# An antibody Fv against a C4-type zinc ribbon protein

A helical arginine is the most distinctive residue of this site, touched by both chains of the starting antibody and paired with a cluster of acidic side chains. It belongs to the target, a C4-type zinc ribbon domain-containing protein from Eisenbacteria bacterium. All structures and binding outcomes here are computed, and none has been measured.

Target sequence: MNDQLQALVALQDLDLLIREAKDPERATQEEELGFPLGGVDKLERTRERLAKQIDDRLLQLYERMSRRYDRVVVRVEGSVCLGCFMGLPTAATRRVSDSRRVENCENCGRILYRI

Starting Fv: VH: EVQLVQSGAEVKKPGESLRISCKGSGYTFTRYEIEWVRQMPGKGLEWMGDIYPDNSDTNYSPSFQGHVTISADKSISTAYLQWSSLKASDTAMYYCARGTKKGPGALSYWGQGTLVTVSS VL: DIVMTQTPLSLPVTPGEPASISCKSSQSVLSFFGLKIIPTWYLQKPGQSPQLLIYWTSNRASGVPDRFSGSGSGTDFTLKISRVEAEDVGVYYCQNSNVFSFTFGQGTKLEIK

Predicted starting complex, target first:
Amino acid sequence: MNDQLQALVALQDLDLLIREAKDPERATQEEELGFPLGGVDKLERTRERLAKQIDDRLLQLYERMSRRYDRVVVRVEGSVCLGCFMGLPTAATRRVSDSRRVENCENCGRILYRI
Amino acid sequence: EVQLVQSGAEVKKPGESLRISCKGSGYTFTRYEIEWVRQMPGKGLEWMGDIYPDNSDTNYSPSFQGHVTISADKSISTAYLQWSSLKASDTAMYYCARGTKKGPGALSYWGQGTLVTVSS
Amino acid sequence: DIVMTQTPLSLPVTPGEPASISCKSSQSVLSFFGLKIIPTWYLQKPGQSPQLLIYWTSNRASGVPDRFSGSGSGTDFTLKISRVEAEDVGVYYCQNSNVFSFTFGQGTKLEIK
Repeated sequence: MNDQLQALVALQDLDLLIREAKDPERATQEEELGFPLGGVDKLERTRERLAKQIDDRLLQLYERMSRRYDRVVVRVEGSVCLGCFMGLPTAATRRVSDSRRVENCENCGRILYRI
Repeated sequence: EVQLVQSGAEVKKPGESLRISCKGSGYTFTRYEIEWVRQMPGKGLEWMGDIYPDNSDTNYSPSFQGHVTISADKSISTAYLQWSSLKASDTAMYYCARGTKKGPGALSYWGQGTLVTVSS
Repeated sequence: DIVMTQTPLSLPVTPGEPASISCKSSQSVLSFFGLKIIPTWYLQKPGQSPQLLIYWTSNRASGVPDRFSGSGSGTDFTLKISRVEAEDVGVYYCQNSNVFSFTFGQGTKLEIK
């Protein structure tokens, strides 16, 4: 998995944490239990730093897709997209293994990676 | 249950300003884009643009860039479509819509529409 | 710019008969990263808001009867209704539902003849 896809997977994990931290229901529950809510600023600063390591075009693609998918960057297991669970053609599966290119699922459009 | 409720029909004259609204309920408003779609009388659907209410990031179809303003007030779960100076050609039905995060941007929820009539 | 072209634009059908609507995109991919066209289909019944029928080329939305099916690849996509019912009257739209823009076809008006 190339460095750009690694950074993008990390960004996605961070964005999920930020979204959970901003959830009004969770924030209200944490205040009622006495937990501090100050961590969102730190997460957002970390996001800013990580995003600078990602190619601008790839970041733009990710950000657009993340408004329409909860998980944008997904793993291929065997020949299966773990975002939509549909099979991929053999040629598409080989292209995911080519670390020089970003590949998308031809069924759901998610960005694919393989470990 | 997810609902998008739009403001009522408007009758306006050319040159007047107008803001119409789309209120979302039954979901976390800031997590989903709101799309605006125009349908001129007897015509098909046209995508106008969208907004991501979390950060107010907006995108416009080239046909609508500079003609309308899309905005949102996340504190009241409401998106807006606004004209500074209406034209007769703005007479249309306007829909807001929201996608689901389980599909490729498909618009699963639609408002009831706001009919805007601009005539002298 | 992706253009979605529907044929036919008007489709009179006898109840109980099959119907088929074609949607052709001007390109098989968007220019950015080669993202594929993944069409979505809507029905707008008379006097109503549009409703989602098919997403991801062939997936039926919740509550959509199994007489509706979608298929296609590349630039050529099809919506089929195996047996048209009176409630299917309306205008059908295909749409490019990729992440950067939405582009609708012109619509196909299905009528009972």

Numbering runs sequentially along each chain rather than following an antibody scheme. Binder residues are marked heavy-chain or light-chain.

The central arginine is the target's Arg68, which starts with salt bridges to heavy-chain Glu33, Glu35 and Asp50. The heavy chain also covers the neighboring Arg67. The light chain lies along the same helical stretch, from Arg57 to Arg68, and reaches a cysteine-bearing loop running from Val102 to Cys108.

## 1. Light-chain V99E

Once V99E is in the light chain, predicted affinity is essentially unchanged. Light-chain Val99, in CDR-L3, rests against the target's Leu61, Arg64 and Met65. Glutamate keeps Leu61 and Arg64 but leaves Met65, and the position's backbone hydrogen bond moves from Arg68 to Arg64. An acid might seem suited to these arginines, yet it forms no salt bridge, which may be why it brings no gain. Valine stays.

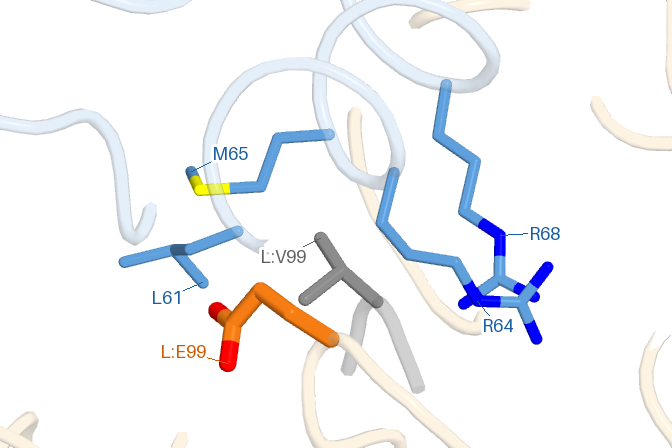
Light-chain V99E beside Leu61, Arg64, Met65 and Arg68, with the old side chain in gray, the new one in orange and target residues in blue. Only one of the repeated predictions is pictured each time, with dashes for its possible hydrogen bonds; the discussion ignores those that don't recur across predictions.

## 2. Heavy-chain G105N

The binder bearing heavy-chain G105N is predicted to engage the target about as tightly as the best design so far. This CDR-H3 glycine only grazes the target's Arg68, whereas asparagine lies against it. Elsewhere, light-chain Asn59 gains a hydrogen bond to the target's Asn107. There appears to be room for a side chain but little reward for this one, and glycine is kept.

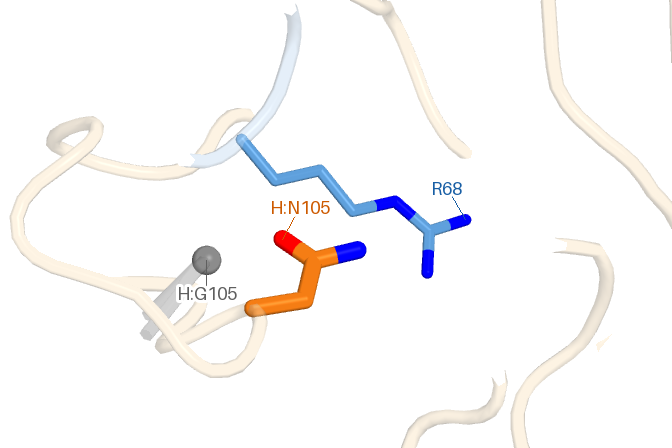
Heavy-chain G105N next to the target's Arg68.

## 3. Heavy-chain E33L and K101H

Heavy-chain E33L and K101H together are expected to improve binding. In CDR-H1, leucine gives up the glutamate's salt bridges to the target's Arg67 and Arg68 and instead lies against both. Arginine has a hydrocarbon stem that can suit a nonpolar partner.

In CDR-H3, histidine removes a positive charge that sat near the target's Arg19. It loses the lysine's contacts with Ser66 and Arg67, keeps Arg68, Tyr69 and Asp70, and adds a backbone-to-backbone hydrogen bond with Asp70. Heavy-chain Lys102 and Gly103 now make similar bonds with Arg68. Less repulsion and a better-seated loop are plausible explanations, though neither mutation can be credited alone. Both are carried forward.

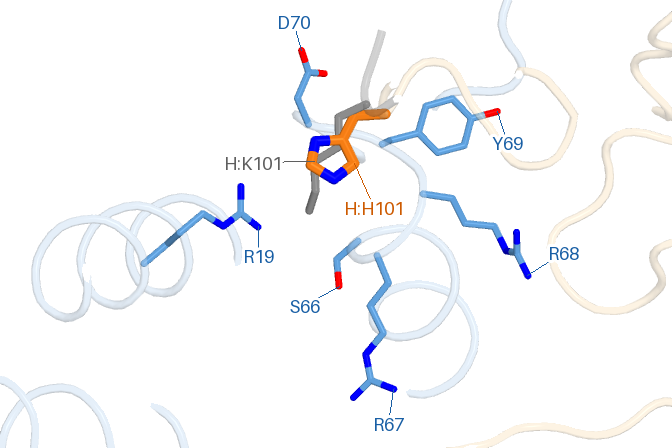
Heavy-chain K101H with the target's Arg19 and the stretch from Ser66 to Asp70.

## 4. Light-chain F32Y and I38V

When light-chain F32Y and I38V are modeled, the complex is destabilized. Both sit in CDR-L1. Tyrosine keeps the phenylalanine's contact with the target's Arg57 and adds a hydrogen bond to its backbone. Isoleucine lay against the target's Glu106 and Gly109, but the shorter valine hardly reaches Glu106. Backbone hydrogen bonds from light-chain Lys36 to Asn104 and from heavy-chain Lys102 to Arg68 also disappear. These losses may outweigh the new bond, and the pair is dropped.

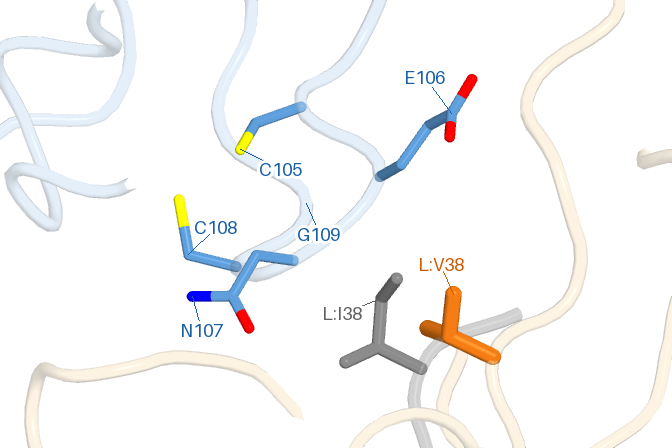
Light-chain I38V beside target residues Cys105 to Gly109.

## 5. Light-chain F33V and K36Q

With light-chain F33V and K36Q in the sequence, predicted affinity is far lower. Light-chain Phe33 had spanned the target's Arg57, Leu58, Leu61 and Val102, a largely nonpolar patch that valine is probably too small to cover. Light-chain Lys36 had touched Glu106 and hydrogen-bonded to Asn104 through its backbone, although its charge sat near Arg95. The variant cannot be placed reliably on the target, so its contacts are unknown. Neither mutation is kept.

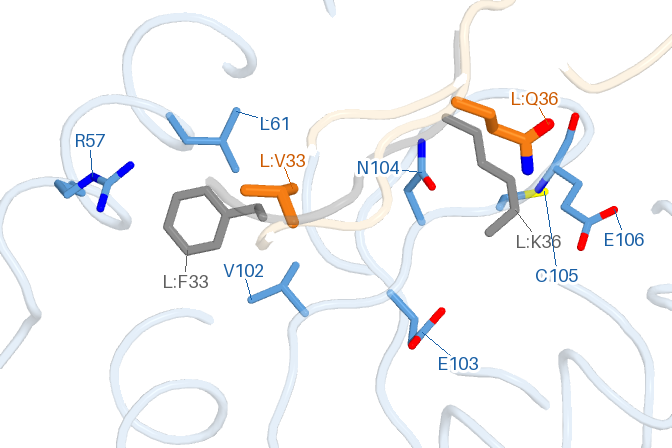
Light-chain F33V and K36Q laid onto the earlier design's pose, near the target's Arg57, Leu61, Val102, Asn104 and Glu106.

## 6. Heavy-chain D57W and light-chain W56F

The binder bearing heavy-chain D57W and light-chain W56F is predicted to engage the target much less tightly than the best design so far. The CDR-H2 aspartate had formed a salt bridge with the target's Arg67, which tryptophan cannot do. The CDR-L2 tryptophan had covered the target's Cys84, Asn107 and Cys108, and phenylalanine offers a smaller ring. No dependable binding geometry emerges, and either change could be responsible. Both are discarded.

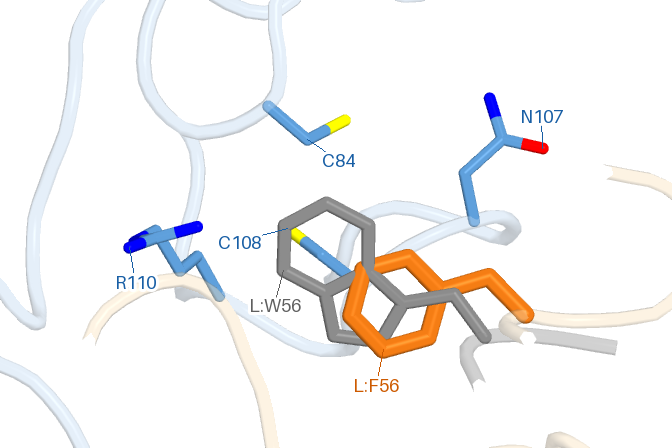
Light-chain W56F with the target's Cys84, Asn107, Cys108 and Arg110.

## 7. Light-chain V99Y

Light-chain V99Y is expected to weaken binding. Like valine, tyrosine touches the target's Met65 and keeps the backbone hydrogen bond to Arg64. It trades packing against Arg64 for Leu61 and reaches far enough to hydrogen-bond with Asn104 and the backbone of Gly109. Meanwhile, heavy-chain Pro104 leaves Arg68. The contacts do not clearly explain the decline, though a bulky ring may disturb the fit where glutamate was tolerated. Valine stays.

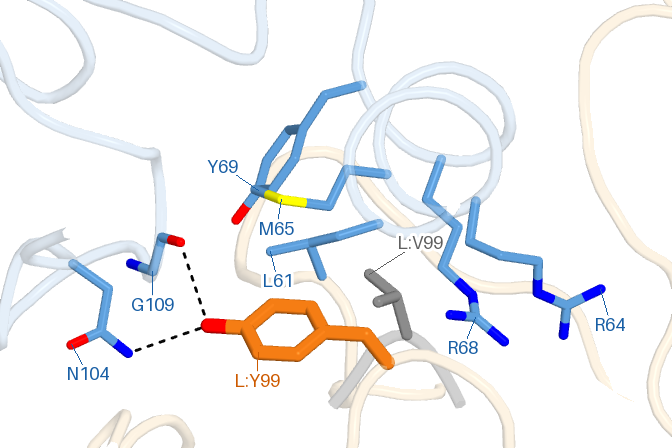
Light-chain V99Y among the target's Leu61, Arg64, Met65, Asn104 and Gly109.

## 8. Light-chain F32N and L35M

Modeling light-chain F32N with L35M gives a less stable complex. The small, polar asparagine loses the ring's hold on the target's Arg57 and finds no lasting partner. Methionine leaves the leucine's place against Leu61 and Asn104 and touches Gly109 instead. As in trial 4, the backbone hydrogen bonds from light-chain Lys36 and heavy-chain Lys102 vanish. CDR-L1 seems to have slipped off the helix, and the pair is not kept.

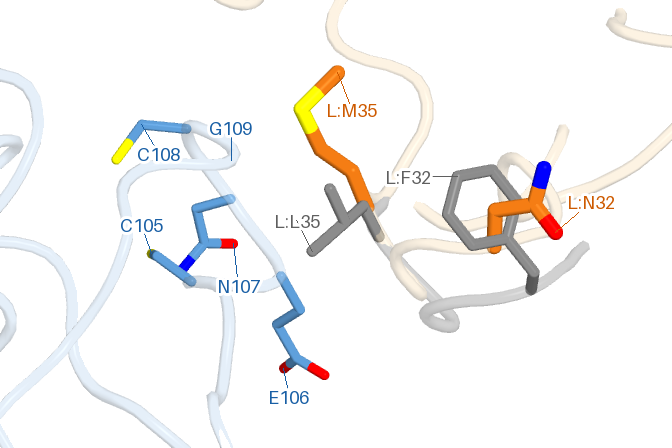
Light-chain L35M and F32N, with the old binder laid onto the new pose, near target residues Cys105 to Gly109.

## 9. Heavy-chain Y52N

Once Y52N is in the heavy chain, computed affinity falls sharply. The CDR-H2 tyrosine lies against the target's Arg67, while asparagine scarcely meets it. Heavy-chain Asp57 also loses its packing against Arg67, and heavy-chain His101 comes away from Arg68 and Tyr69. An aromatic ring is a good partner for arginine, and this one probably supports the surrounding contacts too. Tyrosine is retained.

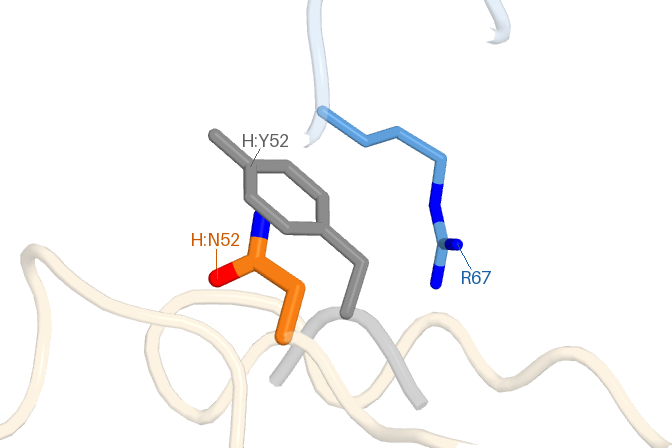
Heavy-chain Y52N beside the target's Arg67.

## 10. Heavy-chain R31D and light-chain F100Y

The binder bearing heavy-chain R31D and light-chain F100Y is predicted to hold the target far less tightly than the best design so far. The CDR-H1 arginine had touched the target's Arg19, so an acid looks like a reasonable replacement, although aspartate is much shorter. The CDR-L3 phenylalanine had rested on the target's Leu61, where an added hydroxyl might lack a partner. The variant yields no trustworthy pose, leaving the cause unresolved. Both mutations are dropped.

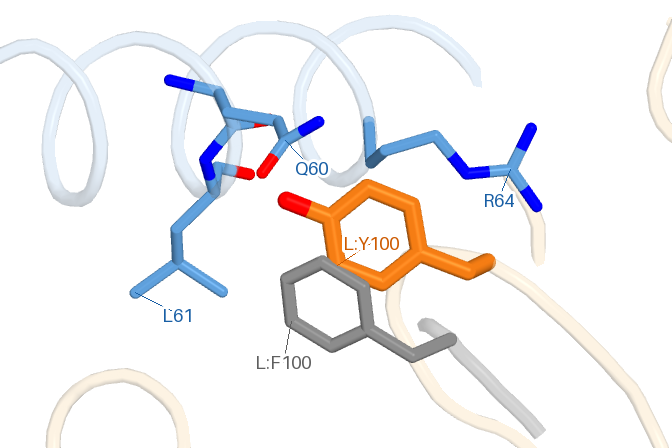
Light-chain F100Y laid onto the earlier design's pose, near the target's Gln60, Leu61 and Arg64.

## 11. Heavy-chain L33V

Heavy-chain L33V is expected to strengthen binding. Valine touches the target's Arg67 and Arg68 just as leucine did, and heavy-chain Asn59 regains a hydrogen bond to Arg64 seen in the starting design. The more compact side chain may let the heavy chain settle better around the arginines while preserving nonpolar contact. Valine is carried forward.

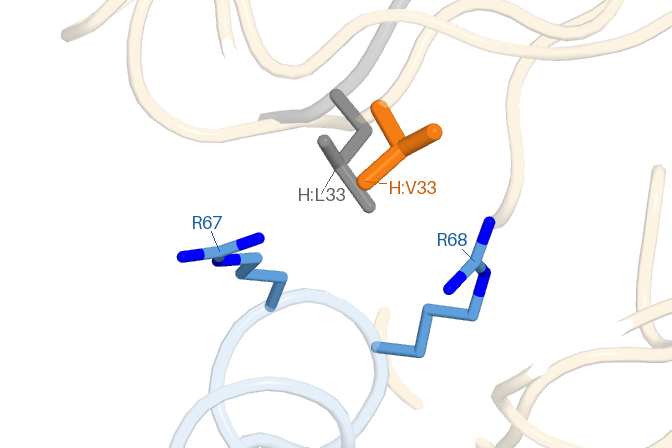
Heavy-chain L33V against the target's Arg67 and Arg68.

## 12. Light-chain F32I and L35I

When light-chain F32I and L35I are modeled, the complex loses stability. The isoleucines keep their predecessors' partners, the target's Arg57 for position 32 and Leu61 and Asn104 for position 35. The losses lie further along CDR-L1, where light-chain Lys36 gives up its backbone hydrogen bond to Asn104 and light-chain Ile38 leaves Glu106 and Asn107. Branching close to the backbone may alter the loop's shape even though its chemistry stays nonpolar. The pair is discarded.

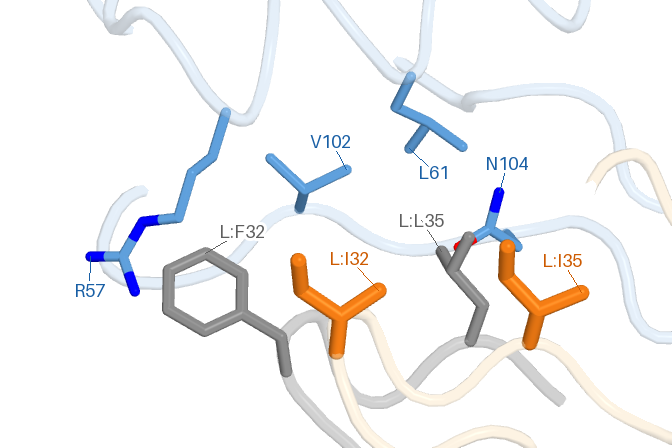
Light-chain L35I and F32I with the target's Arg57, Leu61, Val102 and Asn104.

## 13. Heavy-chain E35D and light-chain F102L

With heavy-chain E35D and light-chain F102L in the sequence, predicted affinity is higher. Aspartate keeps the salt bridge to the target's Arg68 on a shorter side chain, while the CDR-L3 leucine only brushes the arginine that phenylalanine lay against. Elsewhere, light-chain Phe33 gains contact with the target's Val102, and heavy-chain Asn59 exchanges its hydrogen bond to Arg64 for packing. Both mutations may make room around Arg68, but their contributions cannot be separated. Both are carried forward.

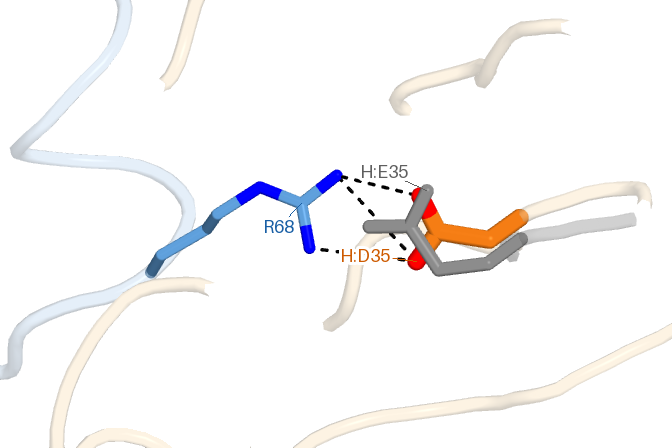
Heavy-chain E35D beside the target's Arg68.

## 14. Heavy-chain L107H

The binder bearing heavy-chain L107H is predicted to bind about as tightly as the best design so far. Leucine and histidine alike make only glancing contact with the target's Arg68 from CDR-H3, and heavy-chain His101 loses its contact with Tyr69. The position seems too peripheral for this swap to matter, and leucine stays.

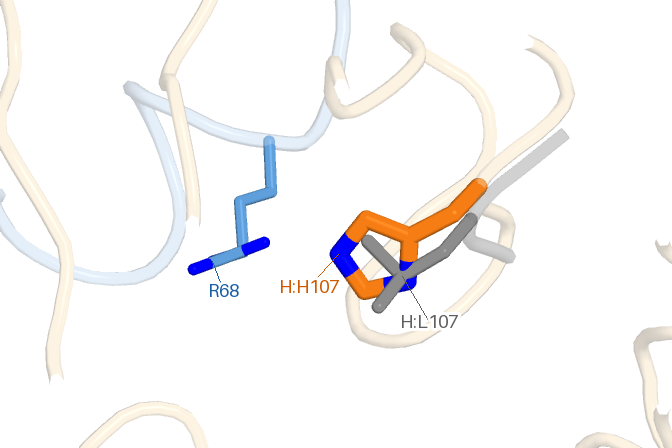
Heavy-chain L107H near the target's Arg68.

## The final design

The best design overall comes from trial 13 and differs from the start by heavy-chain E33V, E35D and K101H and light-chain F102L. It is predicted to bind far better than the starting Fv, with a confidently modeled interface.

Final Fv: VH: EVQLVQSGAEVKKPGESLRISCKGSGYTFTRYVIDWVRQMPGKGLEWMGDIYPDNSDTNYSPSFQGHVTISADKSISTAYLQWSSLKASDTAMYYCARGTHKGPGALSYWGQGTLVTVSS VL: DIVMTQTPLSLPVTPGEPASISCKSSQSVLSFFGLKIIPTWYLQKPGQSPQLLIYWTSNRASGVPDRFSGSGSGTDFTLKISRVEAEDVGVYYCQNSNVFSLTFGQGTKLEIK

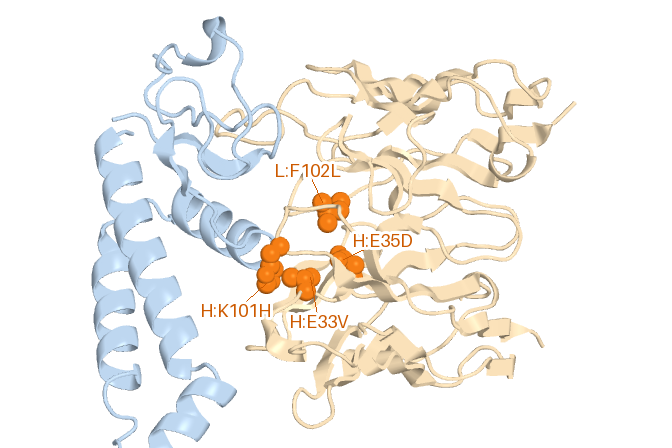
The whole final complex, with the target in pale blue, the binder in pale orange and side chains that differ from the start as orange spheres.

## What this target wants

Around the target's Arg64, Arg67 and Arg68, the predictions favor a mix of acids and close packing. Heavy-chain Asp35, Asp50 and Asp57 supply salt bridges, position 33 does best with a small nonpolar valine, and heavy-chain Tyr52 provides a ring against Arg67 that asparagine cannot replace. The favored CDR-H3 carries histidine at position 101 and bonds backbone to backbone with the target's Arg68 and Asp70.

On the light chain, the predictions favor keeping Phe32, Phe33, Leu35 and Phe100 against the target's helix around Arg57 and Leu61, with Lys36, Ile38 and Trp56 on the cysteine-bearing region. That evidence comes from paired mutations, so it supports the group more firmly than any one member.

The models argue against a bulky ring at light-chain position 99, and against CDR-L1 changes that cost light-chain Lys36 its backbone hydrogen bond to the target's Asn104. Extra hydrogen bonds alone are no assurance of tighter predicted binding, and the gains here all involve smaller side chains beside the target's Arg68.